Designing a minibinder against a Uma2 family endonuclease

Target, a Uma2 family endonuclease from Pseudomonadota: MQSKSYRLLDESEYLTLEARSPVRHEYVAGEIFAMTGASVRHNIIAGNLYTALRTHLRGTPCRTLMEGVKLYLKKERSYFYPDVMATCEPRLLELDAETQVVDSPVLIIEVLSPSTAGIDRREKLRAYRTLPSLKEYALVSQDECKVELYRRRGDIGWDIITFEPGDAVEFASVELQMPIADVYFEAGVACSG

Starting minibinder, 83 residues: GESEAERAKRRRRERIAKKFLPRASGLIDEAEDVDEGEKEAARAKLERIRRLLEASELTEADLDELAAIHLEWLIKAGVLKIR

The site on the target combined a helical face, carrying Tyr6, Arg7, Glu13, Thr16, Leu17 and Arg20, with strands carrying His25, Glu31, Ile32 and Ala34. The starting binder laid helix 1 along target Tyr6 and Glu13, and helix 3 along target Leu17 and Arg20, while its C-terminal loop reached the strands.

All structures and outcomes here came from computational prediction, and none was checked by experiment. Each candidate was made from the best design so far and compared with it. Mutations always refer to the binder.

1. Lys81Leu was expected to reduce affinity sharply. In the binder's C-terminal loop, Lys81 had formed a salt bridge with target Glu31, rested against target Phe33 and paired its backbone with that of target Ile32 and Ala34. Leucine can make the same backbone hydrogen bonds, so the missing charge was a plausible cause, although the candidate could not be placed reliably on the target. Lys81 was kept.

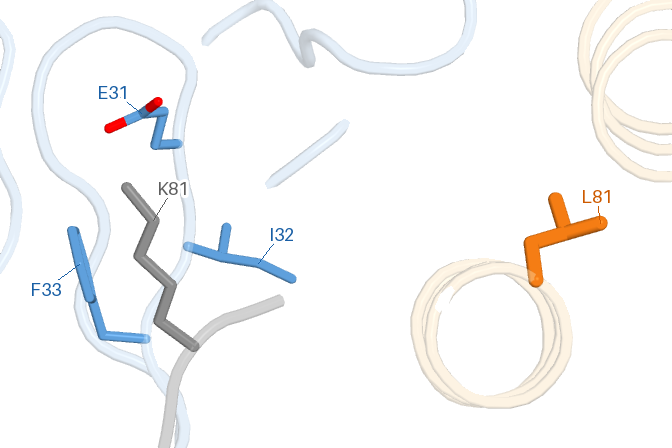
Lys81Leu laid onto the earlier design's pose near target Glu31, Ile32 and Phe33, with the old side chain gray, the new one orange and target residues blue. Dashes in these pictures mark polar contacts in a single prediction; the discussion ignores those that don't recur across predictions.

2. With Glu60Trp, the modelled interface deteriorated severely. Glu60, on binder helix 3, had held target Arg20 through a salt bridge and a hydrogen bond from its own backbone. No dependable binding mode emerged, perhaps because a bulky, neutral ring could not replace the acid that complemented the arginine. The mutation was dropped.

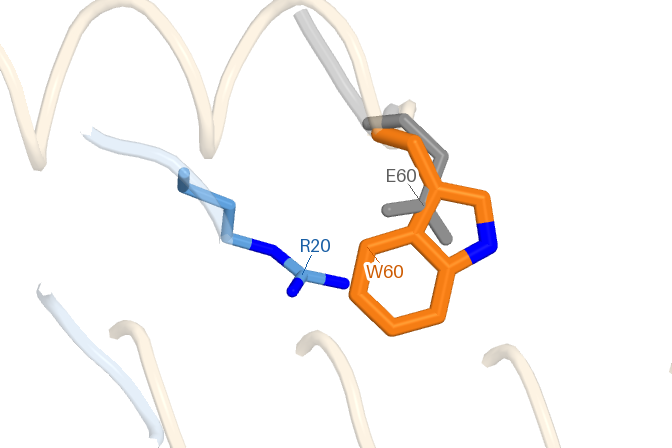
Glu60Trp beside target Arg20.

3. Lys19Glu+Arg23Val brought a large fall in predicted affinity and was discarded. Both original residues, on binder helix 1, had formed salt bridges with target Glu13. Arg23 had also lain against target Tyr6 and hydrogen-bonded to the backbone of target Ser5 and Leu8. Removing both positive charges and adding an acid probably turned attraction to Glu13 into repulsion, but the new geometry was uncertain and the two effects could not be separated.

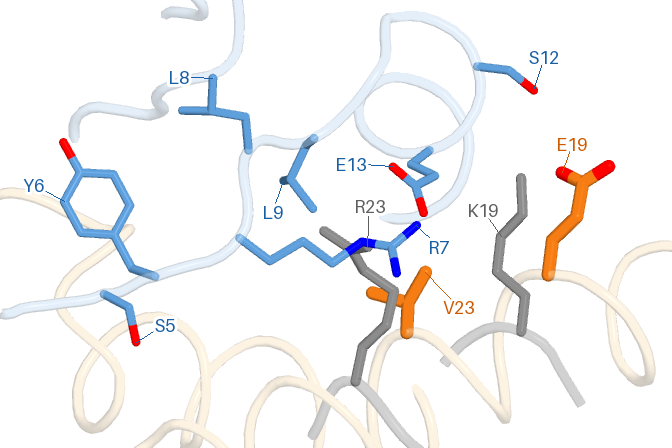
Lys19Glu+Arg23Val with target residues including Ser5, Tyr6, Leu8 and Glu13.

4. Arg23Lys+His70Arg caused the modelled interface to deteriorate greatly. Lysine preserved the charge facing target Glu13 on a shorter side chain, while arginine replaced a helix 3 histidine that had sat against target Leu17. With no trustworthy model of the complex, this candidate alone could not show which mutation was responsible. The starting design remained the best so far.

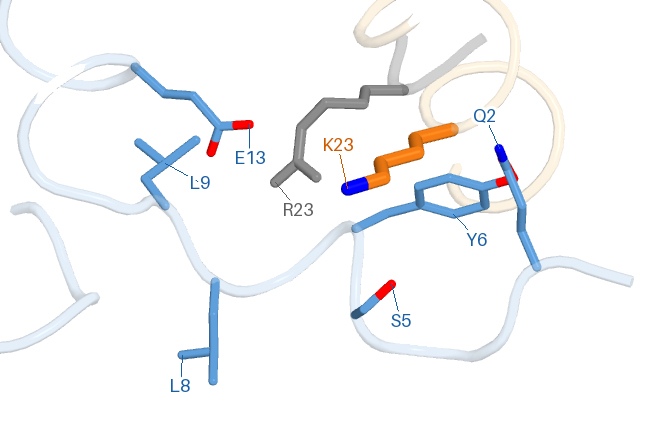
Arg23Lys laid onto the earlier design's pose, near target Ser5, Tyr6, Leu8 and Glu13.

5. Arg83Val was expected to reduce affinity and was not retained. The binder's terminal arginine had paired with target Glu26 and leaned on target Phe33, though it also lay near the positive charge of target Lys124. Losing the favorable contacts may have outweighed any relief from that repulsion, but valine's position could not be established.

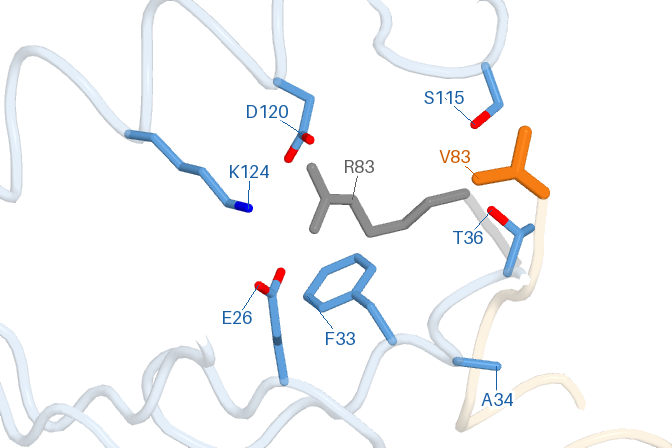
Arg83Val superimposed on the earlier design's pose, with target residues including Glu26, Phe33 and Lys124.

6. Arg23Lys on its own was expected to enhance affinity, and this became the best design so far. Lysine kept the salt bridge to target Glu13, the contact with Tyr6 and the hydrogen bond to the Leu8 backbone. It gave up the bond to target Ser5 but now also packed against Glu13. Nearby, binder Glu30 gained a hydrogen bond to target Tyr6 and packing against target Arg7, so the smaller cation may have let helix 1 settle more favorably. The result also pointed to His70Arg as the damaging mutation in candidate 4.

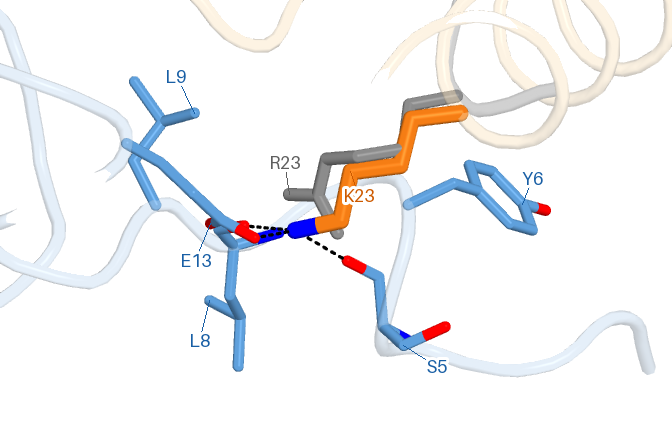
Arg23Lys among target Ser5, Tyr6, Leu8, Leu9 and Glu13.

7. After Ala77Lys, the modelled interface deteriorated sharply, so alanine stayed. This helix 3 residue had only grazed target Arg7, and the candidate had no well-defined binding mode, leaving the contacts with little to explain. A long, positive side chain might have crowded or repelled the arginine.

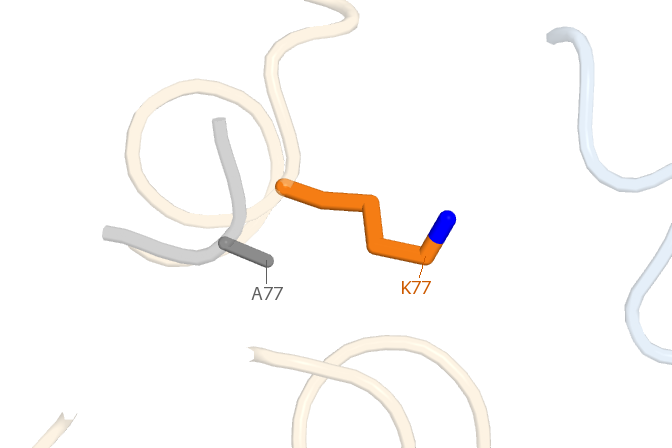
Ala77Lys, with no target residue close enough to be drawn.

8. Glu30Ser lowered the predicted affinity and was set aside. Serine, on binder helix 1, still touched target Tyr6 but lost glutamate's hydrogen bond to it, along with the salt bridge and packing at target Arg7. Binder Leu71 also lost contact with target Ser21. A short, neutral side chain apparently lacked the reach and charge that this patch favored.

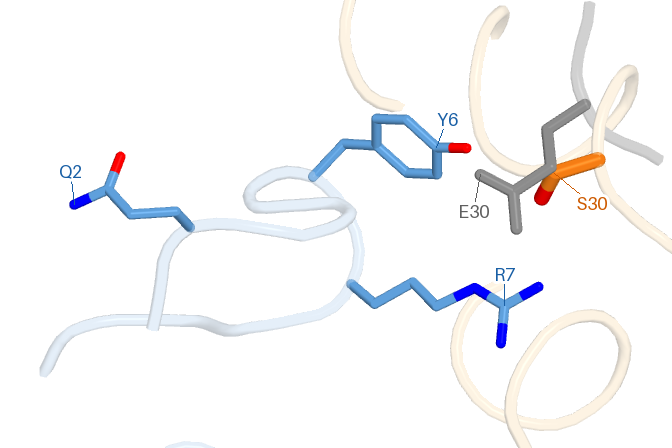
Glu30Ser near target Gln2, Tyr6 and Arg7.

9. Lys23Tyr was expected to reduce affinity greatly. The binder's lysine had linked target Tyr6, the Leu8 backbone and Glu13, whereas the tyrosine candidate yielded no credible complex. A rigid, neutral ring cannot form the salt bridge, and taken with the earlier variants this suggested that position 23 needed a flexible cation. Lys23 was retained.

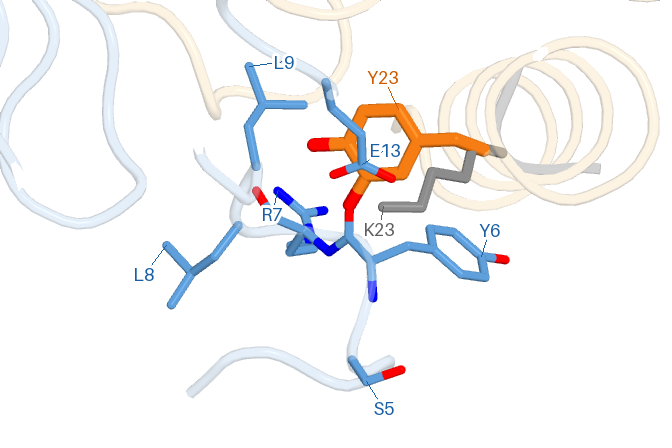
Lys23Tyr with target residues including Tyr6, Leu8 and Glu13.

10. The modelled interface deteriorated with Lys23Arg+Leu63Phe, and neither mutation was carried forward. Arginine still paired with target Glu13, and phenylalanine on helix 3 added target Thr16 to leucine's contact with Arg20. Elsewhere, however, binder Ile16 lost contact with target Thr16, binder Lys19 lost its salt bridge to Glu13, and binder Glu30 lost its hydrogen bond to Tyr6. The ring may have displaced Ile16, but undoing the favorable Arg23Lys mutation could also have accounted for the decline.

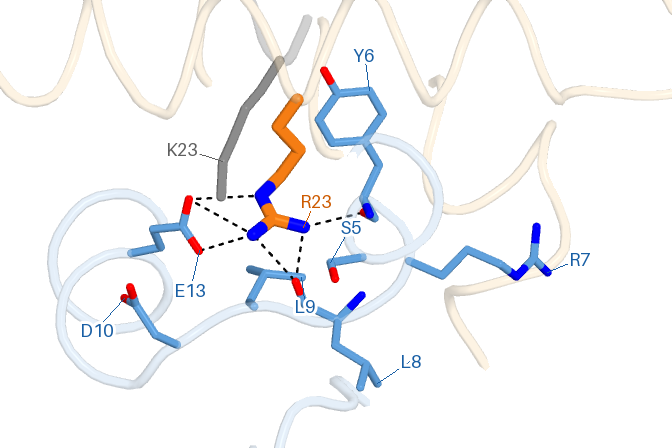
Lys23Arg with target residues including Tyr6, Leu8, Leu9 and Glu13.

11. Phe20Trp produced a steep drop in predicted affinity and was rejected. From binder helix 1, Phe20 had nestled against target Glu13, Thr16 and Leu17. Tryptophan is also aromatic, so its larger ring may simply have fitted poorly between the helices, though the structure was too uncertain to show a clash.

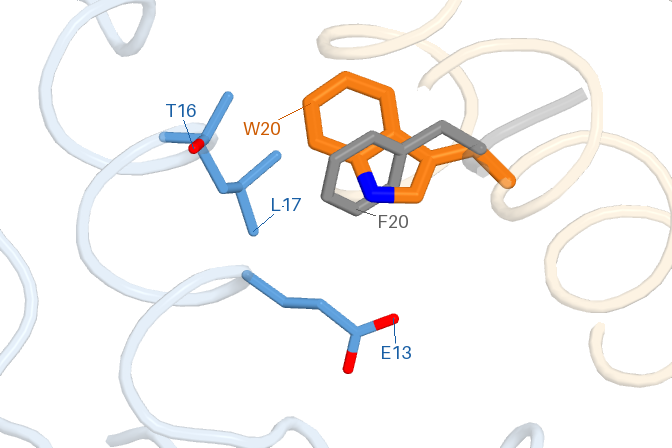
Phe20Trp beside target Glu13, Thr16 and Leu17.

12. With Glu30Asp+Val79Gln, the modelled interface improved, and both mutations entered the best design so far. Aspartate kept the hydrogen bond and packing at target Tyr6, while its salt bridge moved from target Arg7 to Lys4. In the binder's loop, Val79 had rested on target Arg7, whereas glutamine only brushed Arg7 and Glu31. Binder Leu27 now reached target Arg7, and binder Ala67 and Leu71 closed onto target Leu17. In exchange, Ala67 left target Arg20, and binder Lys23 lost its hydrogen bond to target Leu8 and its packing against Glu13. Better burial of Leu17 may have helped, but neither mutation could be credited alone.

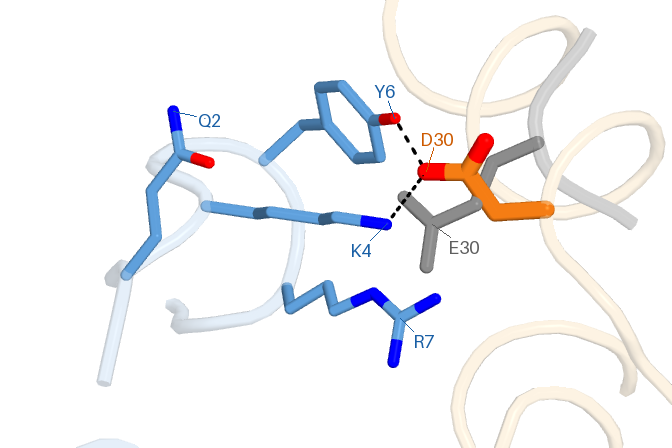
Glu30Asp near target Gln2, Lys4, Tyr6 and Arg7.

13. Phe20Asn+Ile75Asn was expected to reduce affinity by a wide margin and was not adopted. Binder Phe20 had covered the target helix around Leu17, and Ile75 on helix 3 had met target Ile32 and Ala34. No convincing complex was obtained. Small polar amides were probably poor substitutes at these largely nonpolar contacts, although each mutation's share was unknown.

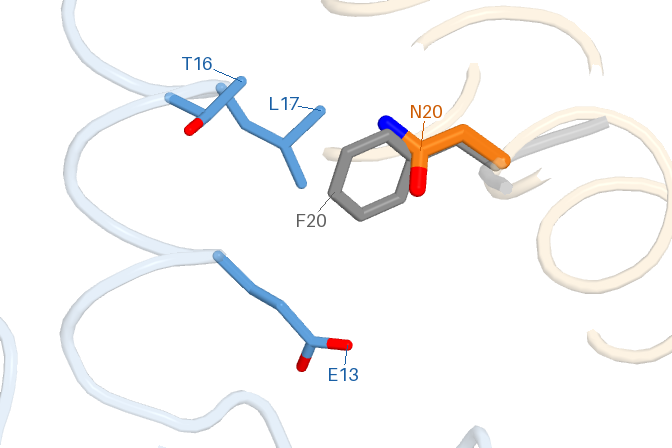
Phe20Asn laid onto the earlier design's pose beside target Glu13, Thr16 and Leu17.

14. His70Lys made the modelled interface deteriorate severely, and histidine was kept. Its ring had lain against target Leu17, while the lysine candidate could not be positioned with confidence. This echoed His70Arg and suggested that a long, charged side chain was poorly tolerated beside that hydrophobic residue.

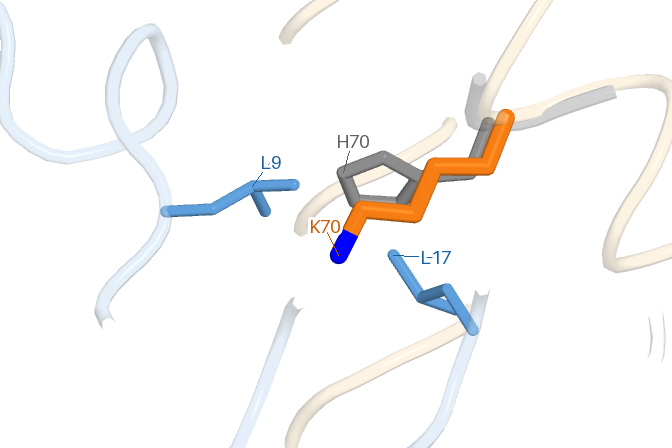
His70Lys superimposed on the earlier design's pose near target Leu9 and Leu17.

15. Asp64Asn was expected to enhance affinity and was carried forward. On binder helix 3, aspartate's salt bridge to target Arg20 gave way to a hydrogen bond and packing with the same residue, and binder Ala68 gained contact with target Pro22. Since binder Glu60 still supplied a countercharge for Arg20, a neutral amide may have served this position at a lower cost of shedding water.

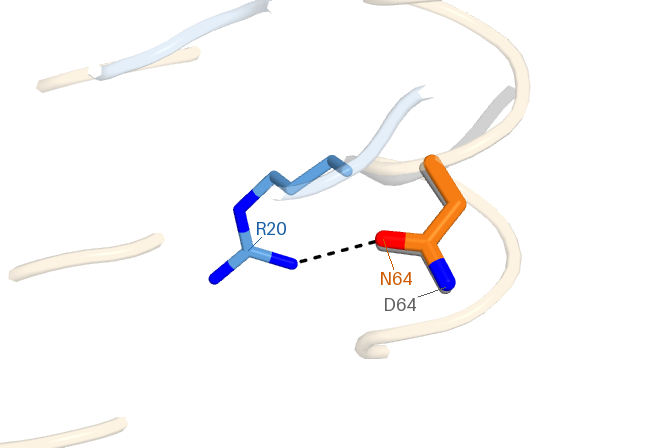
Asp64Asn beside target Arg20.

The best design overall was candidate 15, carrying Arg23Lys+Glu30Asp+Asp64Asn+Val79Gln. Its interface was modelled with confidence and was greatly improved over that of the starting design.

Final sequence: GESEAERAKRRRRERIAKKFLPKASGLIDDAEDVDEGEKEAARAKLERIRRLLEASELTEADLNELAAIHLEWLIKAGQLKIR

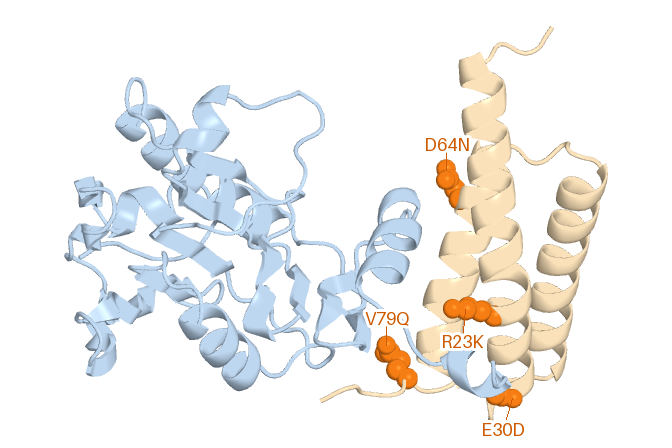
The whole final complex, with the target pale blue, the binder pale orange and the side chains that differ from the start as orange spheres.

On binder helix 1, the predictions favored flexible cations facing target Glu13, with lysine retained at 19 and preferred to arginine at 23. They also favored phenylalanine at 20, against target Leu17, and an acid at 30, beside target Tyr6. In the final model, binder Asp30 made its salt bridge with target Arg7.

On helix 3, the favored partners for target Arg20 were an acid at 60 and a neutral amide at 64. Binder Ala67, His70 and Leu71 surrounded target Leu17, while Leu71, Leu74 and Ile75 covered target Ile32, though of these only His70 was mutated alone. In the loop, Lys81 paired with target Glu31, and Gln79 ended up hydrogen-bonded to the target Ile32 backbone. Arginine had been preferred to valine at 83, although it made no contact in the final model.

The predictions argued against removing the charges at binder positions 23, 30, 60 and 81, enlarging the ring at 20, putting asparagines at 20 and 75 together, and introducing long cations at 70 or 77. Overall, they favored close, largely nonpolar packing over target Leu17 and Ile32, bordered by charges complementary to target Arg7, Glu13, Arg20 and Glu31.